The site on this target, a bacterial mRNA interferase, poses a mixed chemical problem. Acidic and basic side chains lie among prolines, a tyrosine and stretches of exposed backbone, so a binder has to cover nonpolar surface while finding partners for the polar groups it buries. The binder here is a nanobody of 114 residues.

Target sequence: MKRGDVYWINFDPPRGRRPTVVIQNDIGNEVSGTIIVAIITTALRGKSYPTDVVLPDGILPQKNSRVLAGTIITIKKEDLGDYETSLPPDIMEQIDSALRVSLALDD

Starting nanobody: QVQLVETGGGLVQPGGSLRLSCTASGFINKDGNATWYRQAPGKQRELVAVIYGRTGGTNYTDSVRGRFTISRDNTKNMVYLQMNSLKPEDTAVYYCNVGGARSWGQGTQVTVSS

Computed backbone of the complex, before any changes:
Amino acid sequence: MKRGDVYWINFDPPRGRRPTVVIQNDIGNEVSGTIIVAIITTALRGKSYPTDVVLPDGILPQKNSRVLAGTIITIKKEDLGDYETSLPPDIMEQIDSALRVSLALDD
Amino acid sequence: QVQLVETGGGLVQPGGSLRLSCTASGFINKDGNATWYRQAPGKQRELVAVIYGRTGGTNYTDSVRGRFTISRDNTKNMVYLQMNSLKPEDTAVYYCNVGGARSWGQGTQVTVSS
Repeated sequence: MKRGDVYWINFDPPRGRRPTVVIQNDIGNEVSGTIIVAIITTALRGKSYPTDVVLPDGILPQKNSRVLAGTIITIKKEDLGDYETSLPPDIMEQIDSALRVSLALDD
Repeated sequence: QVQLVETGGGLVQPGGSLRLSCTASGFINKDGNATWYRQAPGKQRELVAVIYGRTGGTNYTDSVRGRFTISRDNTKNMVYLQMNSLKPEDTAVYYCNVGGARSWGQGTQVTVSS
């Protein structure tokens, strides 16, 4: 697995099964027993944040998907479910920018 | 590193047809999705069509639904876009993307002249 890959994860209720994007660096992805991911959700939430990254319709089977750069989770590698896709470079640049804002990183 | 080569573009009259091909070299995750994007001058790259690797299901942006068909041949690592009933607004550079690819190819120019 590599940074930018989308995996389904079965979270405990009420969160349930959700797609996630790997945001951990690829050295960590290779050697660590844990992976850092950002949650992908549908637009059914009432409030959006400037750090949300809207995904193009169709890129995932679900419509109105967005990456939540404010909802970052460390998970065990063994808990990754099915691989869905890898996000293209343009979208990953937007996610990178959103993470810098969300985490208050200079740049 | 996966490299993508798009071919099959060209100049065509409105109402015409083209078939685009995408050849992927290197490691391809065949369980991943394959997509076509396009970028017209001065516009952002937009998703046109997708085929989902796990189900084989397809989806299209509304402006091409019923006119374009995405398909893939996993034995040849090829992805195709059959474009029928072409319109001037389909004029763009077309790019493919596949699971495991981390960069864009050069794309293939489609020009529909009225």

All structures and outcomes below come from computer models, and none has been checked by experiment. Residues are numbered sequentially along each chain, without an antibody numbering scheme. Every change is made in the binder, and each step is compared with the parent sequence, meaning the best design up to that point.

Step 1. What does p.Tyr52Arg do in CDR2?

Result: It is predicted to impair binding severely. In the parent, Tyr52 hydrogen-bonds to the backbone of target Gly58 and Leu60 and lies against Leu60 and Pro61. Arginine can also donate hydrogen bonds, but it is flexible and charged, and the model finds no reliable placement for this variant. The ring may be helping to locate the binder.

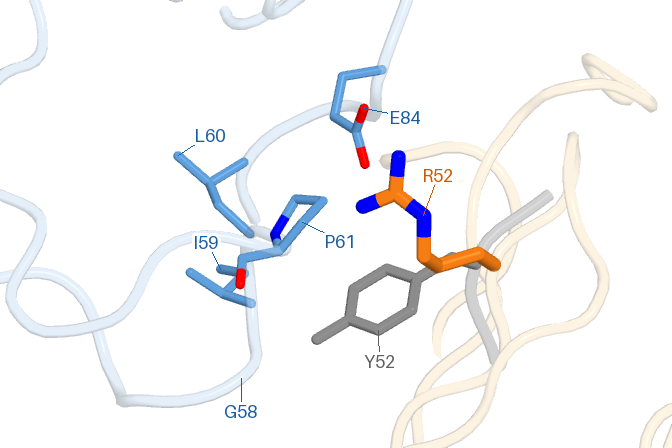
The change p.Tyr52Arg, overlaid on the parent's pose near target Gly58 to Pro61 and Glu84, with the old side chain gray, the new one orange and target residues blue. The close-ups each come from a single predicted structure, whose polar contacts are dashed; only those that persist from model to model count as bonds in the text.

Step 2. How does the CDR2 pair p.Tyr52Ala + p.Asn59Thr fare?

Result: The variant underperforms badly in silico, with no dependable binding mode. Alanine has neither the hydroxyl nor the reach of Tyr52, while binder Asn59 only grazes target Gly58 in the parent. Losing the tyrosine is the likelier cause, though the two effects cannot be separated.

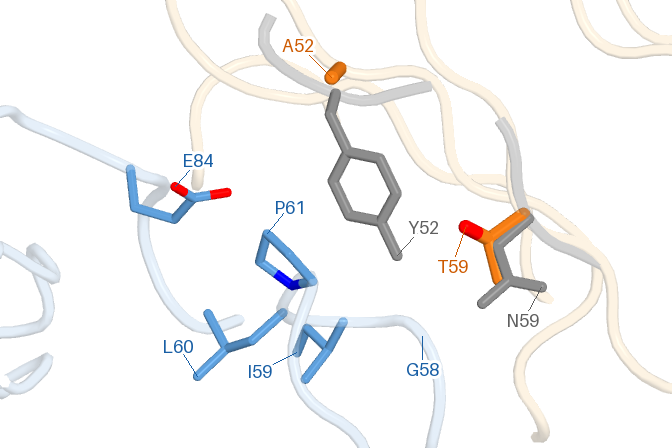
The pair p.Tyr52Ala + p.Asn59Thr, overlaid on the parent's pose beside target Gly58 to Pro61 and Glu84.

Step 3. What follows from p.Asp31Ser + p.Tyr52Phe, in CDR1 and CDR2?

Result: A much weaker binder is expected, and its position is uncertain. Phenylalanine keeps the ring but lacks the hydroxyl for bonding to the target backbone. That may matter, but binder Asp31, at the edge of target Tyr83 and Glu84, changes too.

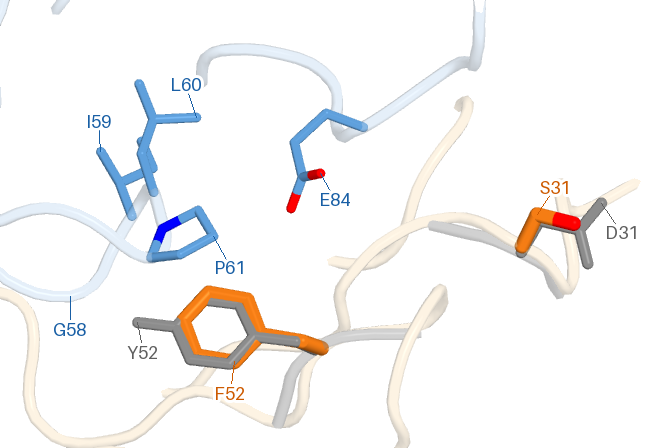
The pair p.Asp31Ser + p.Tyr52Phe, with target Gly58 to Pro61 and Glu84.

Step 4. What is the effect of p.Gly32Asp in CDR1?

Result: The modelled interface deteriorates sharply, leaving no trustworthy arrangement. Binder Gly32 just brushes target Tyr83 and Glu84. Aspartate would bring a negative charge near that glutamate, and any side chain may restrict a loop shape that glycine allows.

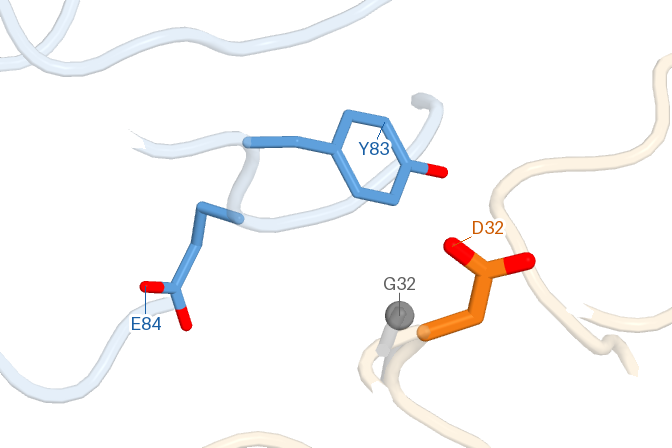
The change p.Gly32Asp, overlaid on the parent's pose next to target Tyr83 and Glu84.

Step 5. How does p.Tyr52Leu + p.Ser103Asp, in CDR2 and CDR3, compare with the parent?

Result: The pair is predicted to be strongly deleterious, and the model cannot settle on a complex. Leucine is hydrophobic but cannot reproduce the hydrogen bonds of Tyr52. Aspartate puts a charge where binder Ser103 skims target Pro89. Either could be responsible.

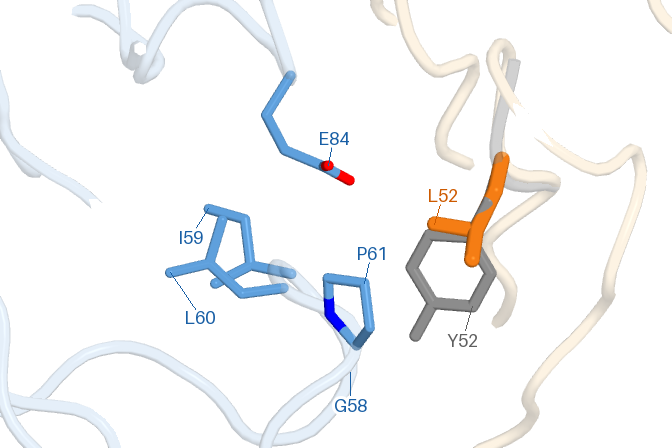
The p.Tyr52Leu change, overlaid on the parent's pose by target Gly58 to Pro61 and Glu84.

Step 6. What happens with p.Tyr52Arg + p.Arg54Lys in CDR2?

Result: This variant falls far below the parent in silico and docks unreliably. Binder Arg54 normally rests on target Asp82 and forms a salt bridge with it, despite the like charge of target Arg17 nearby. Lysine keeps the charge without the flat guanidinium group. Since p.Tyr52Arg already fares poorly alone, we learn only that Lys54 does not rescue it.

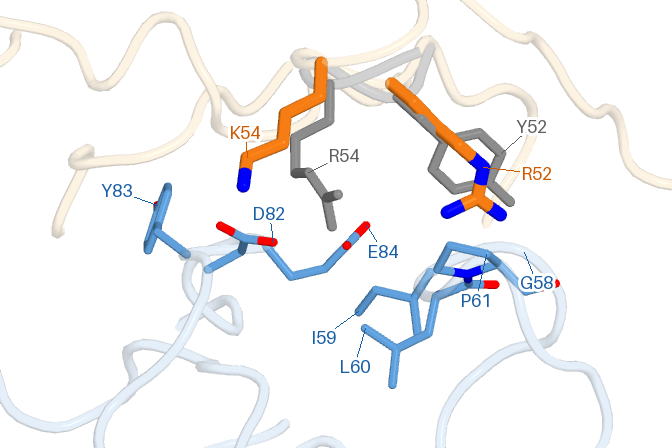
The pair p.Tyr52Arg + p.Arg54Lys, overlaid on the parent's pose with target Gly58 to Pro61 and Asp82 to Glu84.

Step 7. What does p.Ser103Phe do in CDR3?

Result: Predicted binding is greatly impaired. Binder Ser103 has only marginal contact with target Pro89, and although aromatic rings often sit well on proline, this variant has no convincing placement. The parent's contacts do not explain so large a loss.

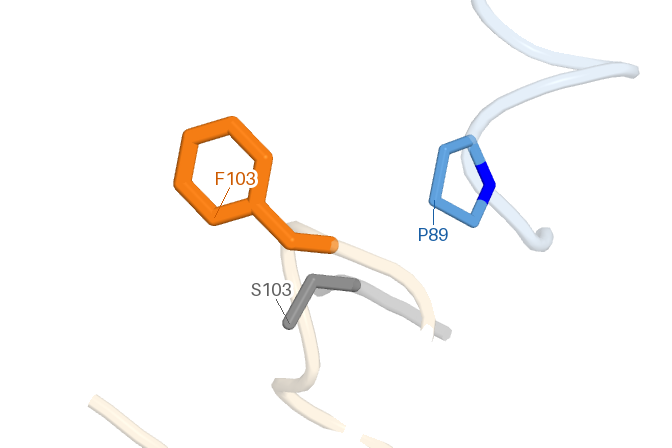
The change p.Ser103Phe, with target Pro89.

Step 8. How does p.Asn33Leu in CDR1 fare?

Result: It is expected to give a far weaker binder, with no clear orientation on the target. Binder Asn33 hydrogen-bonds to the backbone of target Ile59 and to Glu84, pairs backbone to backbone with Glu84, and lies against Glu84 and Thr85. Leucine is similar in size but has no amide, so it probably leaves polar groups unpartnered between these two target segments.

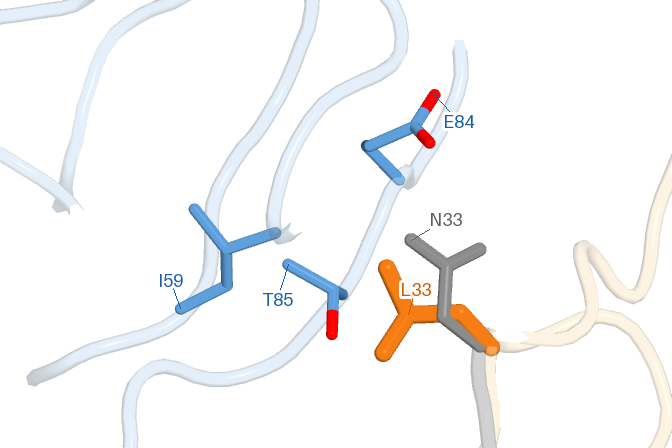
The change p.Asn33Leu, overlaid on the parent's pose among target Ile59, Glu84 and Thr85.

Step 9. What follows from p.Gly99Leu + p.Ser103Gln in CDR3?

Result: The modelled interface deteriorates so much that no binding mode is dependable. In the parent, Gly99 lightly meets target Tyr83 and Ser86, and Ser103 is at the fringe of Pro89. Both replacements add bulk, so crowding or an altered loop shape is plausible, but neither can be singled out.

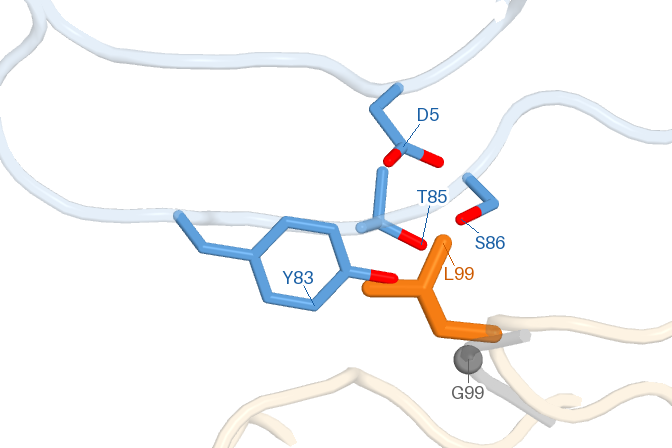
The p.Gly99Leu change, overlaid on the parent's pose near target Asp5, Tyr83, Thr85 and Ser86.

Step 10. What is the effect of p.Asp31Arg in CDR1?

Result: The change is predicted to be highly deleterious. Binder Asp31 makes only glancing contact with target Tyr83 and Glu84. A positive charge might seem to suit the glutamate, yet the variant cannot be placed with confidence, and the contacts offer no clear reason.

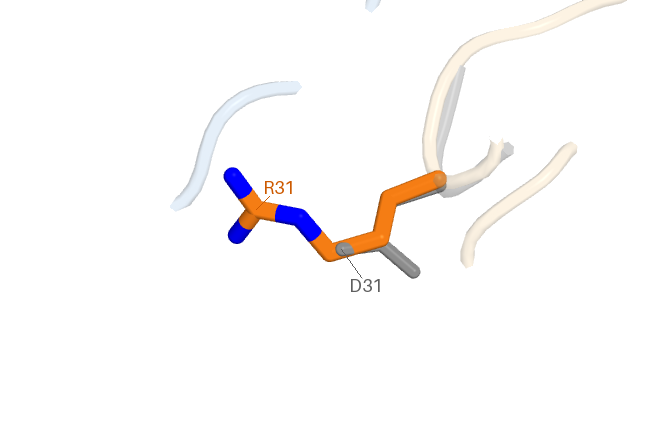
The change p.Asp31Arg, with no target residue near enough to be drawn.

Step 11. How does p.Tyr52Lys in CDR2 compare with the parent?

Result: It underperforms by a wide margin in silico, and the complex is ill defined. Lysine could in principle donate hydrogen bonds to the backbone of target Gly58 and Leu60, but its mobile chain is probably a poor substitute for the ring against Pro61.

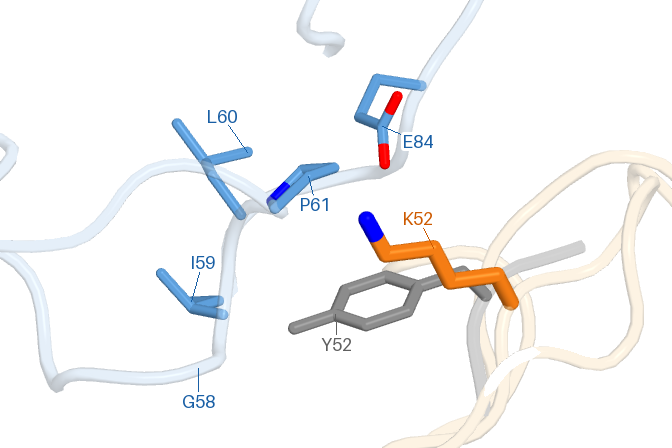
The change p.Tyr52Lys, overlaid on the parent's pose beside target Gly58 to Pro61 and Glu84.

Step 12. What happens with p.Arg54Lys + p.Asn97Arg, in CDR2 and CDR3?

Result: Together they are predicted to impair binding heavily, with no credible docking. Lysine may not match the fit of Arg54 on target Asp82. Arginine adds length and charge where binder Asn97 only skirts target Ser86 and Pro88. Their shares of the loss are unknown.

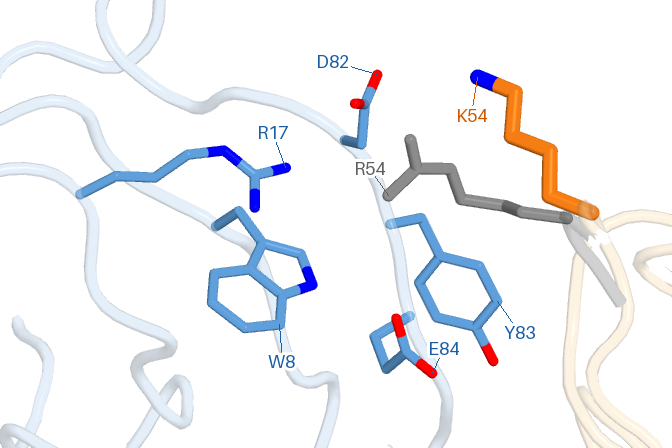
The p.Arg54Lys change, overlaid on the parent's pose with target Trp8, Arg17 and Asp82 to Glu84.

Step 13. What does p.Asn29Trp do in CDR1?

Result: The variant is expected to be a much weaker binder. Binder Asn29 sits against target Tyr83, and a larger ring might have extended that contact. Instead its placement becomes uncertain, perhaps because the indole is too bulky for this loop position.

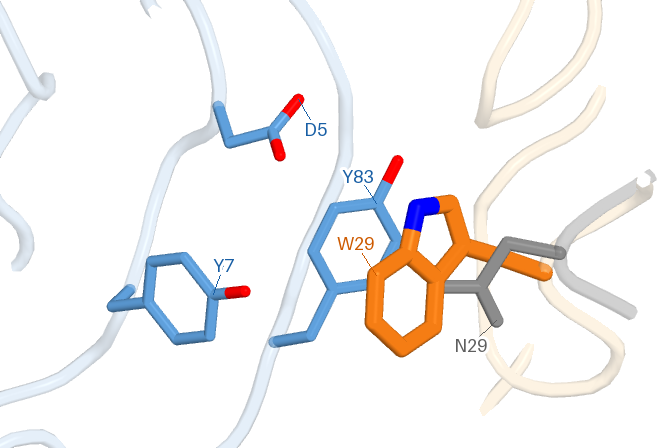
The change p.Asn29Trp, with target Asp5, Tyr7 and Tyr83.

Step 14. How does p.Tyr52Asn in CDR2 fare?

Result: The modelled interface deteriorates markedly and loses its defined geometry. Asparagine can form hydrogen bonds, but it is probably too short to reach the backbone of target Gly58 and Leu60 while covering Pro61.

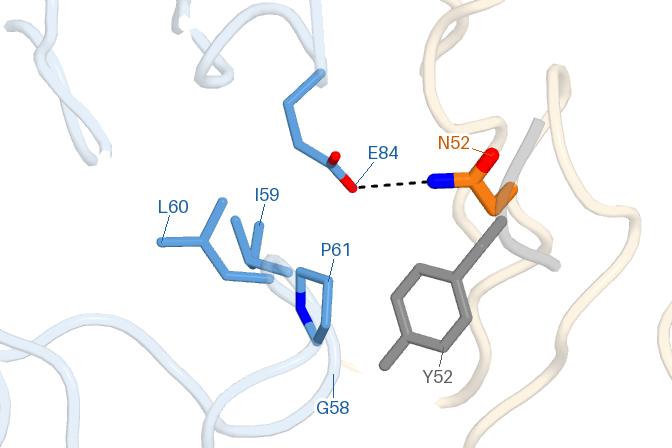
The change p.Tyr52Asn, overlaid on the parent's pose by target Gly58 to Pro61 and Glu84.

Step 15. What follows from p.Gly32Tyr + p.Asn33Ser in CDR1?

Result: This pair is predicted to be severely deleterious, giving no reliable complex. Tyrosine adds a ring where Gly32 passes target Tyr83 and Glu84, and serine may not span the gap from binder position 33 to target Ile59. Other single changes at both positions also fare poorly, so either could account for it.

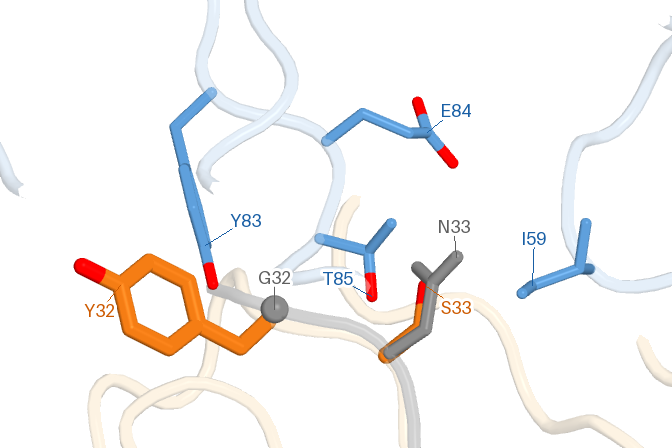
The pair p.Gly32Tyr + p.Asn33Ser, overlaid on the parent's pose near target Ile59 and Tyr83 to Thr85.

Step 16. What is the effect of p.Tyr52Arg + p.Asn59Phe in CDR2?

Result: The pair is predicted to improve binding, and it becomes the new parent sequence. Binder Arg52 hydrogen-bonds to the backbone of target Gly58 and Leu60, as the tyrosine did, and also to that of Ile59. Binder Phe59 lies against target Asp57 and Gly58, which the asparagine scarcely reached. Glycine has no side chain, so it offers a flat surface for a ring.

Elsewhere, binder Asn33 trades its hydrogen bonds with target Glu84 for a backbone hydrogen bond to Thr85. Framework Tyr37 gains contact with target Pro88, and Arg54 loses its packing on Asp82.

Only Phe59 distinguishes this variant from that of step 1, so it is what makes Arg52 workable, perhaps by holding CDR2 against the target loop. Phe59 is never tried with Tyr52, so whether arginine itself is an advantage remains open.

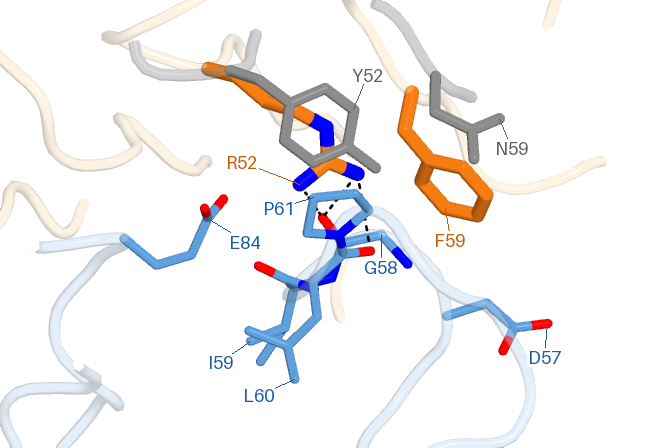
The pair p.Tyr52Arg + p.Asn59Phe, with target Asp57 to Pro61 and Glu84.

Step 17. How does p.Asn97Gln, at the base of CDR3, compare with the parent?

Result: It outperforms the parent in silico and is carried forward. Binder Asn97 only grazes target Pro88 and Pro89, whereas glutamine, longer by a methylene and still uncharged, rests against Pro88. Binder Gly100 gains a backbone hydrogen bond to target Ser86, Leu47 meets target Gly58, and Arg102 switches its salt bridge from target Asp26 to Asp5. The extra reach seems to help CDR3 settle on the surface.

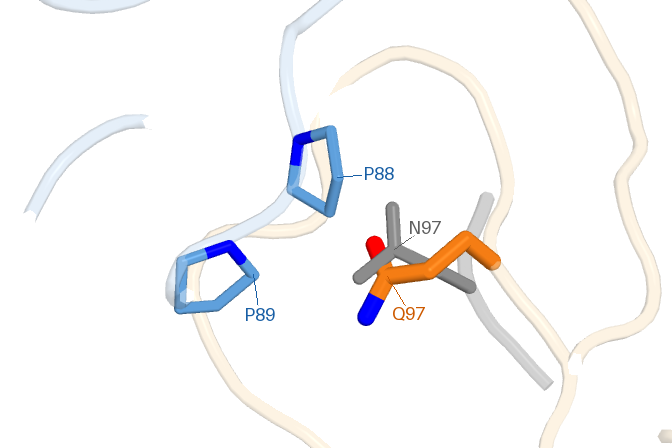
The change p.Asn97Gln, with target Pro88 and Pro89.

Step 18. What happens with p.Gly32Ser + p.Gly100Tyr, in CDR1 and CDR3?

Result: A far weaker binder is expected, so the parent is kept. Both new side chains press on target Tyr83, but the backbone hydrogen bond from binder position 100 to target Ser86 disappears. Binder Asn29 and Asp31 lose their contact with Tyr83, and Asn33 loses its bond to the backbone of target Ile59. The new packing appears to displace more useful contacts, though the blame cannot be divided.

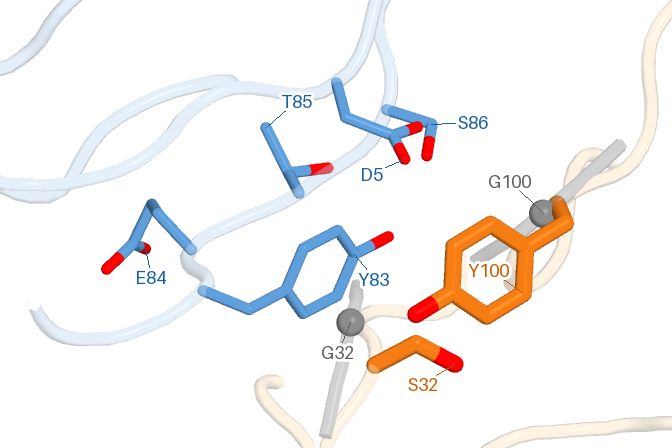
The pair p.Gly32Ser + p.Gly100Tyr, with target Asp5 and Tyr83 to Ser86.

The best design overall comes from step 17 and carries p.Tyr52Arg + p.Asn59Phe + p.Asn97Gln. It far outperforms the starting nanobody in silico, and its interface is modelled with confidence.

Final nanobody: QVQLVETGGGLVQPGGSLRLSCTASGFINKDGNATWYRQAPGKQRELVAVIRGRTGGTFYTDSVRGRFTISRDNTKNMVYLQMNSLKPEDTAVYYCQVGGARSWGQGTQVTVSS

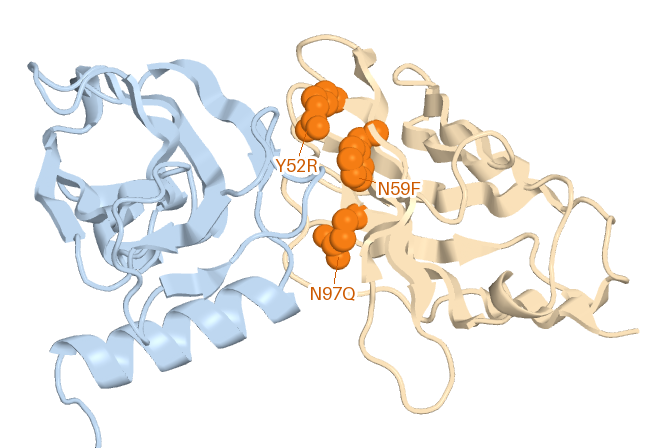
The whole final complex, with the target pale blue, the binder pale orange and the side chains that differ from the start as orange spheres.

For this target, the predictions favor a binder that combines backbone hydrogen bonds with close packing. At the target loop from Asp57 to Pro61, they favor a long hydrogen-bond donor at binder position 52: tyrosine in the starting context, or arginine when Phe59 covers target Asp57 and Gly58. Binder Leu47 and Val50 add nonpolar contact with Gly58. The small amide of binder Asn33 links this loop to the target strand at Thr85.

Around target Pro88, the models favor binder Gln97 together with the framework rings of Tyr37 and Trp104. At the charged edges, binder Arg54 pairs with target Asp82 and Glu84, and Arg102 with target Asp5, although neither arginine is tested by a change of its own.

The predictions argue against replacing Tyr52 in isolation, making position 33 hydrophobic, or introducing tryptophan at 29, arginine at 31, aspartate at 32 or phenylalanine at 103. They also favor keeping the binder's glycines at 32, 99 and 100, though the evidence for the latter two comes only from paired changes. Light contact in a model does not mean that a position is free to change.